Side-chain changes in a minibinder against a MULE transposase domain-containing protein

The target was a MULE transposase domain-containing protein from Bilateria, possibly a single domain of it.

Target sequence: MTRQLSEDALPESLPNPSHLARAANRRRQGNRPADPSDITFELAMDHIPDNFLVSDIQADESRHLIFSTPEQREILKDAKTWYSDATFRVVKSPFTQLFSVHAFVKRADEQVKQLPLAFALMSRRRKRDYKKVLWTIKQSLPGIKLKTIVLDFEAATWRAVRSVFGEEVTIKGCCFHWRQAVWRKADSLGLRMPYMTSGPVNTFIRHLLALPYLPAEHILLVVPTSICIC

Starting binder sequence: SEEAMREVADILAELVIEAAMFLASKGYSAEEIMSLFSQIFKEDGDGLVKVLNVGDYTIRLRLIVREDDNGKITPEVDFDVERN

Structure prediction before any mutation:
């Protein structure tokens, strides 16, 4: 199957998350609102690459800017598994995070490459905010082949995915922080040697560590700590 | 000894509280947290009970997750230790 990618839109040349945050932040500085109206500033479209802005969602005292090139959307549409990620380091008020959607693409030499393919600068992180962002991304991708979404273990994101994509899409959780929290607490309480290696106490602790994975066929994948898929 | 088993039960209760608090910190409601724990606890009235048979002792852990008018989630775990 021949891919339809522009010569200038190779996956490695796609914008990175810090660039998106800087571009939006630089333009917002020119408007300088200081309170709930911070989200009403005008975008400087001349600072946004052509065909990159998918939507500027302004609703419910929130604003979300969604970015993806046509080439990024073609790749994302064909991906069977999407990975979500969120970062707070590169954004400034009124935005609270850069939410991104990634997929892995296998290249001709069998290298697997993770590509950031859609981005949302989000001012709020409620279920309804994720729902609007995800729905808009979905509508920009007619004919998606999506089967699985891997999420951080945050309820708002999970609920929004269920609302937008229904039950046909499997949700897998990144359970690294759950296991880390439970394991660290057990360790700090001294449940290390006798009670951890045998018997009903050990069985109970193992069930507790697996709790987010049971019996949810649509929520979990048990994965080692270093590869919690988010 | 019974004293050792009460120490174990107390430690397990704290672990359950920590796990429930982690879920609360991720935005889960009290009802959702209780629903997740019902996969390994059994429903008993307004709470959830887990029974562990450890040697000559039975440990019972009772979890209830409350939500106040401000939406603050508070897990509570009581335990009991009985000799068989």
């Amino acid at each position: 199957m021949t891919r339809q990618l522009s010569e200038d839109a190779l996956p490695e040349s796609l914008p990175n998350p810090s660039h998106l945050a800087r571009a939006a932040n630089r333009r917002r500085q020119g408007n300088r609102p200081a309170d709930p109206s911070d989200i009403t500033f005008e975008l400087a479209m001349d600072h946004i690459p052509d065909n990159f802005l998918v939507s500027d969602i302004q609703a419910d005292e929130s604003r979300h800017l969604i970015f993806s090139t046509p080439e990024q959307r073609e790749i994302l549409k064909d991906a069977k598994t999407w990975y979500s990620d969120a970062t707070f380091r590169v954004v400034k008020s009124p935005f609270t995070q850069l939410f991104s959607v990634h997929a892995f693409v296998k290249r001709a030499d069998e290298q697997v490459k993770q590509l950031p393919l859609a981005f949302a600068l989000m001012s709020r992180r409620r279920k309804r905010d994720y729902k609007k962002v995800l729905w808009t991304i979905k509508q920009s991708l007619p004919g998606i082949k999506l089967k699985t979404i891997v999420l951080d273990f945050e309820a708002a994101t999970w609920r929004a995915v269920r609302s937008v994509f229904g039950e046909e899409v499997t949700i897998k959780g990144c359970c690294f922080h759950w296991r880390q929290a439970v394991w660290r607490k057990a360790d700090s309480l001294g449940l290390r040697m006798p009670y951890m290696t045998s018997g009903p106490v050990n069985t109970f602790i193992r069930h507790l560590l697996a709790l987010p994975y049971l019996p949810a066929e649509h929520i979990l994948l048990v994965v080692p700590t270093s590869i919690c898929i988010c | 000894s019974e004293e050792a088993m009460r120490e174990v039960a107390d430690i397990l209760a704290e672990l359950v509280i920590e796990a429930a608090m982690f879920l609360a910190s991720k935005g889960y409601s009290a009802e959702e947290i209780m629903s997740l724990f019902s996969q390994i606890f059994k429903e008993d009235g307004d709470g959830l009970v887990k029974v562990l048979n450890v040697g000559d002792y039975t440990i019972r852990l009772r979890l209830i997750v409350r939500e106040d008018d401000n939406g603050k989630i508070t897990p509570e775990v009581d335990f009991d230790v009985e000799r068989n």

Every structure and binding outcome here was predicted by computation, and none was measured in an experiment.

The first mutant changed binder Tyr28 to Trp and Gln39 to Arg. Tyr28, in a loop, had rested on target Phe153 and Ala155, and Gln39, in helix 2, on target Leu214. As I read the prediction, the pair was a gain for binding, and it became the current lead. Trp28 kept Ala155, reached target Trp158 and hydrogen-bonded to the Phe153 backbone. Arg39 hydrogen-bonded to the backbone of target Leu211, Pro212 and Leu214. Both larger side chains apparently brought donors within reach of backbone carbonyls, though neither could be credited alone.

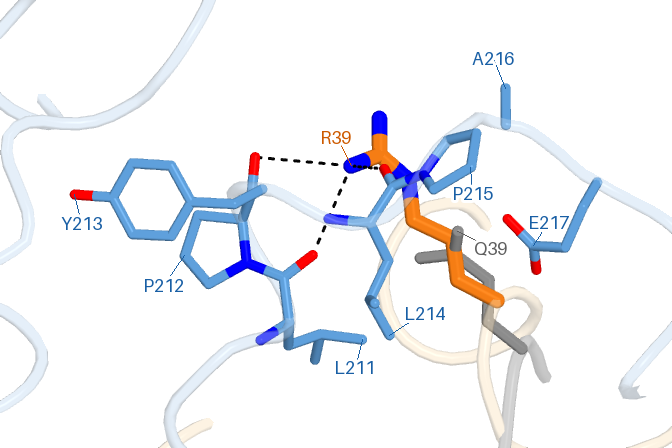
Gln39 to Arg, with the old side chain gray, the new one orange, and target residues including Leu211, Pro212 and Leu214 blue. Each close-up shows one of several predicted models, with close polar atoms joined by dashes; the text counts only contacts that most of the models share.

The next mutant returned binder Trp28 to Tyr and changed Ile40 to Pro. Trp28 had held the contacts just described, while Ile40, in helix 2, had lain against target His207, Leu208 and Leu211. Predicted affinity sank far below that of the current lead, and the mutant was dropped. It could not be placed reliably on the target. Since the starting design had docked with Tyr28, the likelier cause was proline, which lacks the backbone amide hydrogen that a helix uses.

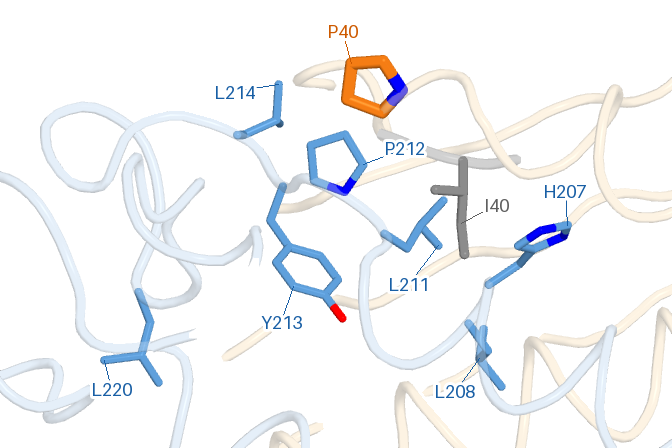
Ile40 to Pro, near target His207, Leu208 and Leu211.

Binder Ile40 to Phe altered the same contact with target His207, Leu208 and Leu211. With this mutation, the modelled complex was about as tight as before, so the current lead stayed. Phe40 kept His207 and traded the leucines for target Phe204, while binder Arg39 lost its hydrogen bond to Leu211. The gains and losses may have cancelled.

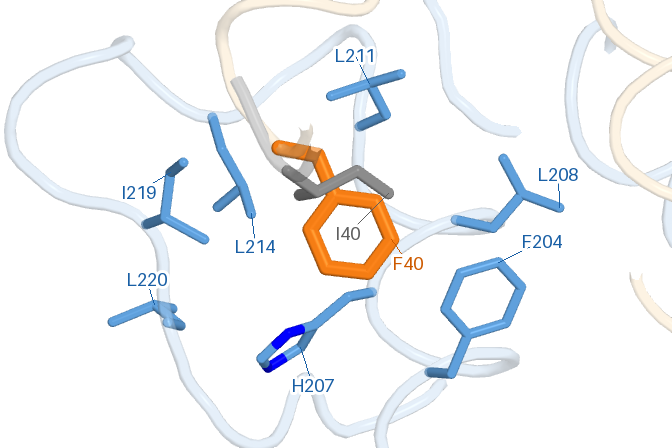
Ile40 to Phe, among target Phe204, His207, Leu208 and Leu211.

Binder Leu15 to Gln, Phe22 to Leu and Ile40 to Val came together. In helix 1, Leu15 had touched target Lys185, Ala186 and Leu208, and Phe22 had touched target Phe153, His177, Trp178 and Ala181. Ile40 had its earlier partners. The predicted outcome for binding was a steep decline, and nothing was kept. No dependable bound arrangement emerged. Putting a polar amide in a greasy site while shrinking other hydrophobic side chains probably undermined the interface core, but the share of each mutation was unknown.

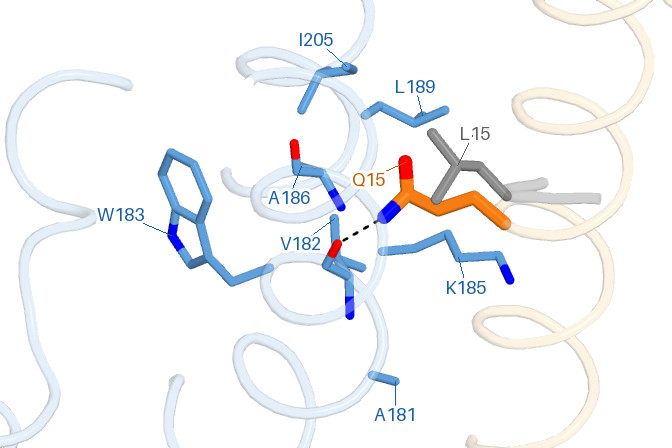
Leu15 to Gln, near target Val182, Lys185 and Ala186.

Binder Val16 to Ala shortened a helix 1 residue that had leaned on target Phe204. Modelled engagement of the target persisted essentially unchanged, and the current lead kept valine. Ala16 only grazed target Leu208. The lost contact seemed dispensable, perhaps because other binder residues also covered Phe204.

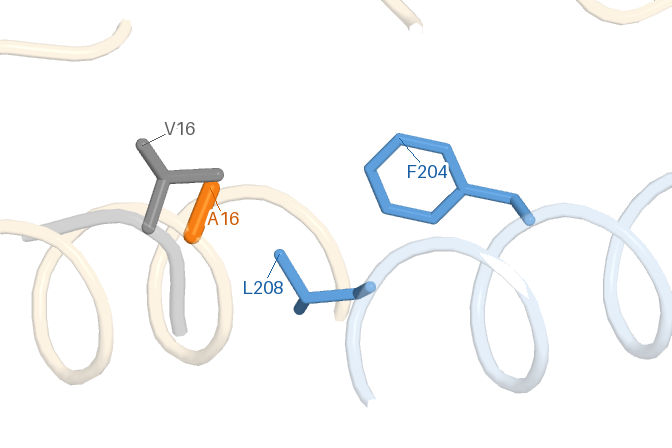
Val16 to Ala, beside target Phe204 and Leu208.

Another mutant combined binder Phe22 to Ile with Phe41 to Val. Phe22 had sat among target Phe153, His177, Trp178 and Ala181, and Phe41, in a loop, against target Phe204. For binding to the target, the prediction was strongly unfavorable, and both mutations were discarded. There was no trustworthy complex from which to read new contacts. Short branched side chains plausibly could not replace broad rings against these aromatic surfaces, although either mutation might have dominated.

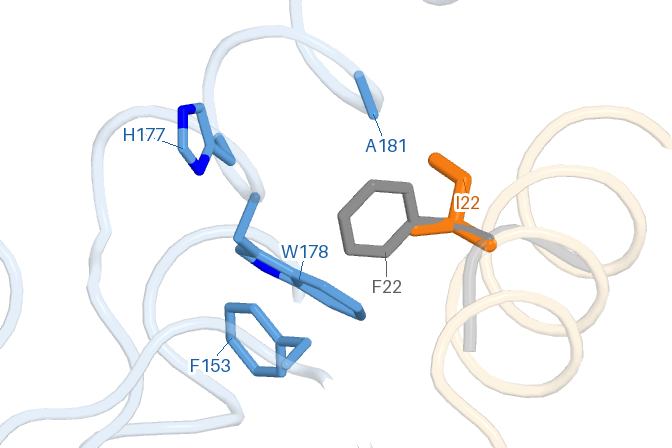
Phe22 to Ile, laid onto the earlier design's pose, with target Phe153, His177, Trp178 and Ala181.

Binder Ile40 to Tyr was paired with Asn53 to Asp. Ile40 had met target His207, Leu208 and Leu211, whereas Asn53, in strand 2, had merely brushed target Pro200. To my eye, the pair was a non-event for predicted binding, and it was not carried forward. Tyr40 lay against target Phe204 and His207, as Phe40 had, and Asp53 stayed at the margin. Position 40 seemed to accept a ring without profiting from it.

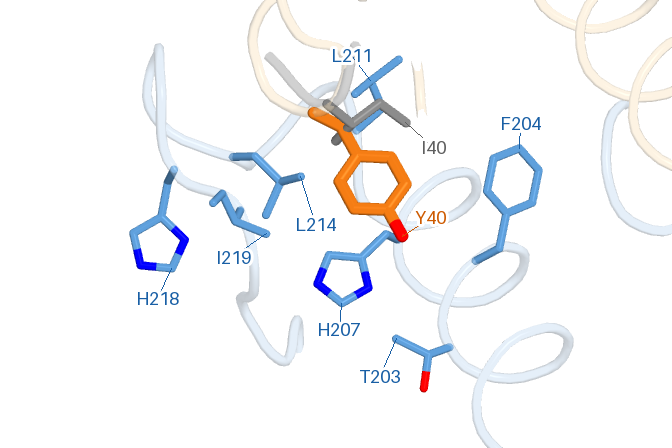
Ile40 to Tyr, near target Phe204, His207 and Leu211.

Binder Leu36 to Met changed a helix 2 residue that had touched target Leu211. This mutant's predicted affinity rose above that of the current lead, which it replaced. Met36 retained Leu211 and added target Trp158 and Pro212. As the only mutation, it earned the credit. Its longer, unbranched side chain probably reached hydrophobic surface that leucine could not.

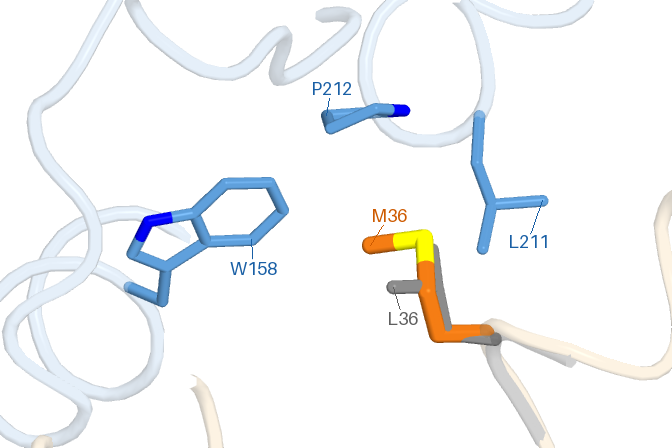
Leu36 to Met, with target Trp158, Leu211 and Pro212.

Binder Leu23 to Tyr enlarged a helix 1 residue nestled against target Phe153 and Trp178. When it was introduced, the computed complex was much weaker, so leucine stayed. Tyr23 touched the same partners, but the binder shifted, parting its Phe22 from target Ala181 and its Met36 from target Pro212. The site probably had too little room for the ring and its hydroxyl.

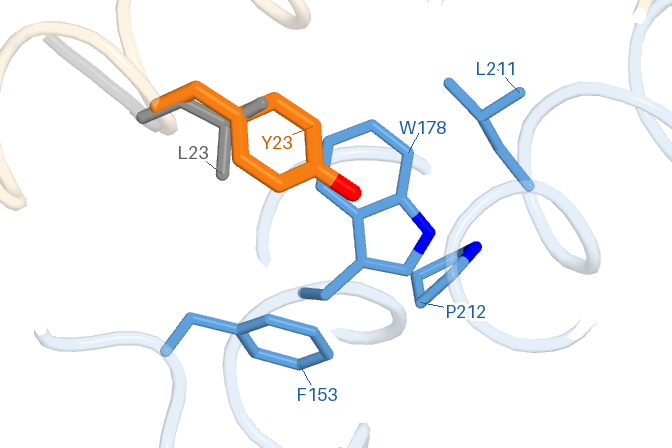
Leu23 to Tyr, with target Phe153, Trp178, Leu211 and Pro212.

Binder Leu12 to Met was then combined with Ile40 to Phe. Leu12, in helix 1, had contacted target Val201, Phe204 and Ile205, and Ile40 the nearby His207, Leu208 and Leu211. The result for modelled binding was a decline, and the current lead stood. Met12 retained only Phe204, and Phe40 repeated its earlier exchange of partners. Because Phe40 alone had been neutral in a previous lead, suspicion fell on Met12, which may have fitted this patch less snugly than branched leucine.

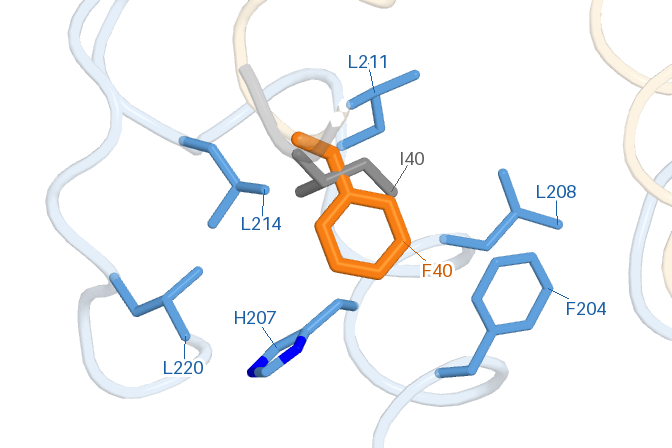
Ile40 to Phe, beside target Phe204, His207, Leu208 and Leu211.

Binder Phe22 to Tyr added a hydroxyl to the ring facing target Phe153, His177, Trp178 and Ala181. Predicted engagement of the target held about steady, and the mutation was not adopted. Tyr22 preserved all those contacts. This suggested that the ring was what mattered, consistent with the poor showing of the Leu22 and Ile22 mutants, though both had carried other mutations.

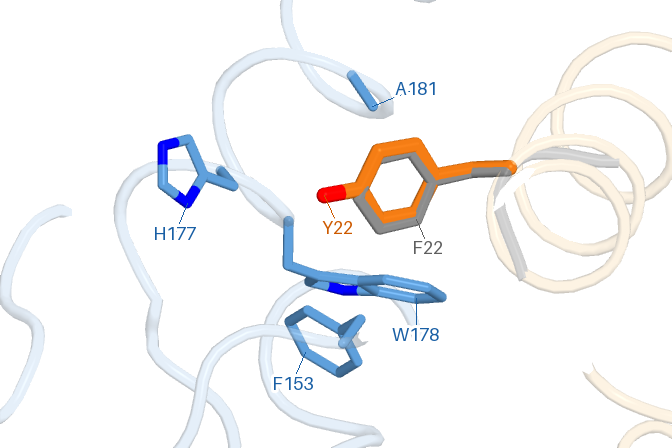
Phe22 to Tyr, among target Phe153, His177, Trp178 and Ala181.

Binder Val8 to Leu and Ile11 to Lys altered the early part of helix 1. Val8 had touched target Tyr195, and Ile11 target Leu189 and Leu191. On binding to the target, the pair had no clear predicted effect, and the current lead remained. Leu8 moved to target Pro194 and Val201. Lys11 kept both leucines and hydrogen-bonded to the Leu189 backbone. Its hydrocarbon stem apparently stood in for isoleucine, but the added bond brought no evident net benefit.

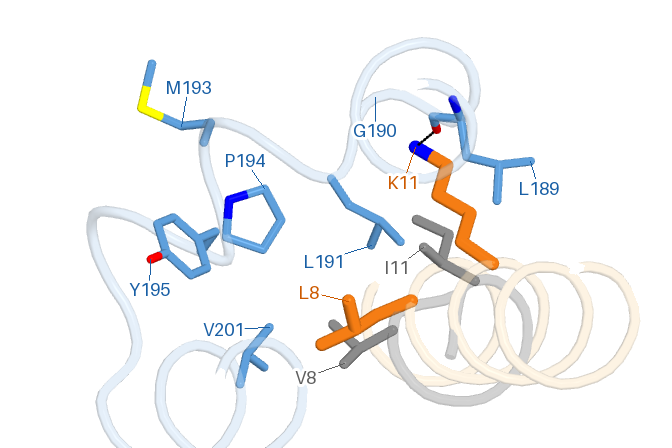
Ile11 to Lys and Val8 to Leu, near target Leu189, Leu191, Pro194, Tyr195 and Val201.

Binder Lys26 to Asp and Gly27 to Val changed the end of helix 1 and the adjoining loop. Lys26 had rested on target Phe153 and made a backbone-to-backbone hydrogen bond with target Ala155, while the Gly27 backbone had bonded to target Arg159. Expected affinity fell far below that of the current lead, and the mutant was set aside. Asp26 still touched Phe153, but both hydrogen bonds vanished, and Val27 only skimmed Ala155 and Arg159. Glycine permits backbone angles that valine resists, so the turn may have been distorted, though aspartate could also have contributed.

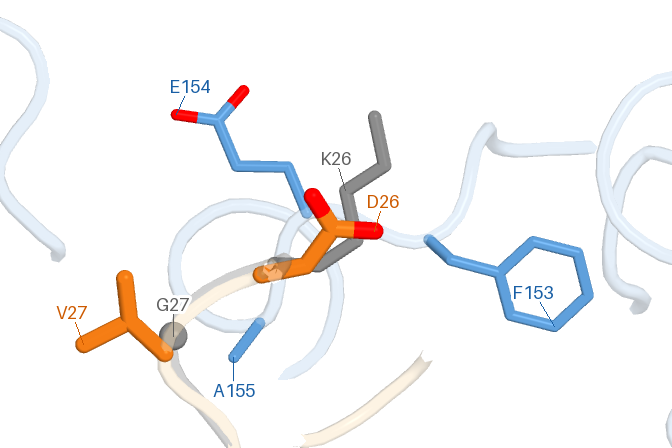
Lys26 to Asp and Gly27 to Val, beside target Phe153, Glu154 and Ala155.

Binder Ile11 to Lys, Ala19 to Met and Ile40 to Arg were made together. Ile11 had contacted target Leu189 and Leu191, Ala19 in helix 1 had touched target Trp178, and Ile40 had met target His207, Leu208 and Leu211. With these mutations, the predicted complex was tighter, and the mutant became the current lead. Lys11 again bonded to the Leu189 backbone. Met19 extended across target Trp178, Ala181, Val182 and Leu208, and Arg40 hydrogen-bonded to His207 while lying along target Leu211 and Leu214. Binder Glu18 also gained a salt bridge to target Lys185. Since Lys11 had appeared in a neutral mutant, filling space at 19 or adding a polar contact at 40 seemed the likelier explanation, but neither was isolated.

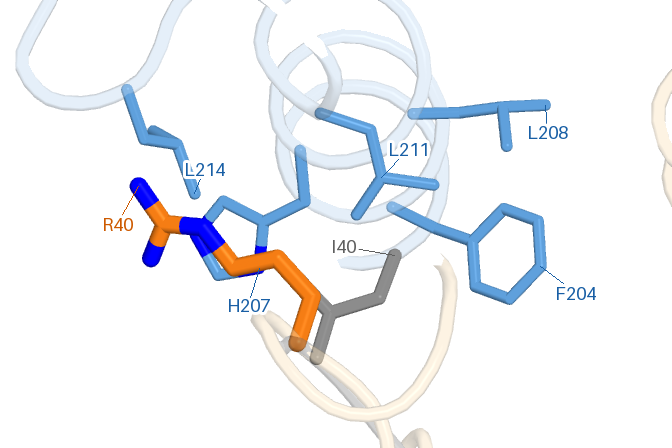
Ile40 to Arg, with target His207, Leu208, Leu211 and Leu214.

Binder Val8 to Pro was paired with Glu32 to Asp. Val8 by then made only glancing contact with target Val201, whereas Glu32, in helix 2, formed a salt bridge with target Arg159. The computed outcome for binding was a decline, and neither mutation was kept. Pro8 had no consistent partner, Asp32 scarcely reached Arg159, and binder Leu12 and Leu15 lost target Leu191. Aspartate was probably too short for the bridge, and proline may have disturbed helix 1. Either could have explained the loss.

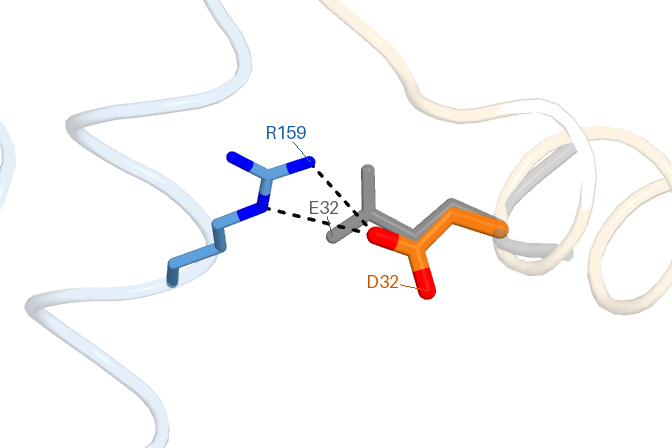
Glu32 to Asp, beside target Arg159.

The best design overall carried Ile11 to Lys, Ala19 to Met, Tyr28 to Trp, Leu36 to Met, Gln39 to Arg and Ile40 to Arg. Its predicted binding was far better than that of the starting design, and its interface was modelled with confidence.

Final binder sequence: SEEAMREVADKLAELVIEMAMFLASKGWSAEEIMSMFSRRFKEDGDGLVKVLNVGDYTIRLRLIVREDDNGKITPEVDFDVERN

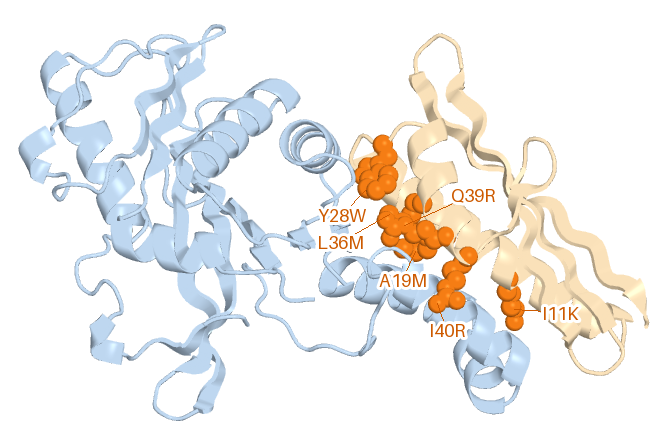
The whole final complex, with the target pale blue, the binder pale orange, and side chains that differ from the start as orange spheres.

The predictions favored a hydrophobic face on binder helix 1, laid across target Phe153, Trp178, Val182, Phe204 and Leu208. That meant leucine at binder positions 12, 15 and 23, methionine at 19, and phenylalanine or tyrosine at 22. Binder Phe41 helped cover target Phe204, and methionine at 36, reaching target Trp158 and Pro212, gave the clearest individual gain. Around this core, the favored design offered hydrogen-bond donors to the target backbone from Lys11, Trp28 and Arg39, and to target His207 from Arg40, although these arrived only in combinations. Its glutamates at 18 and 32 paired with target Lys185 and Arg159.

The predictions tolerated alanine at binder position 16 and aromatic rings at 40, but argued directly against tyrosine at 23. With less certainty, because the mutations came in groups, they also disfavored proline in the helices, methionine at 12, a polar residue at 15, loss of the rings at 22 and 41, a shorter acid at 32, and disruption of the turn at Lys26 and Gly27.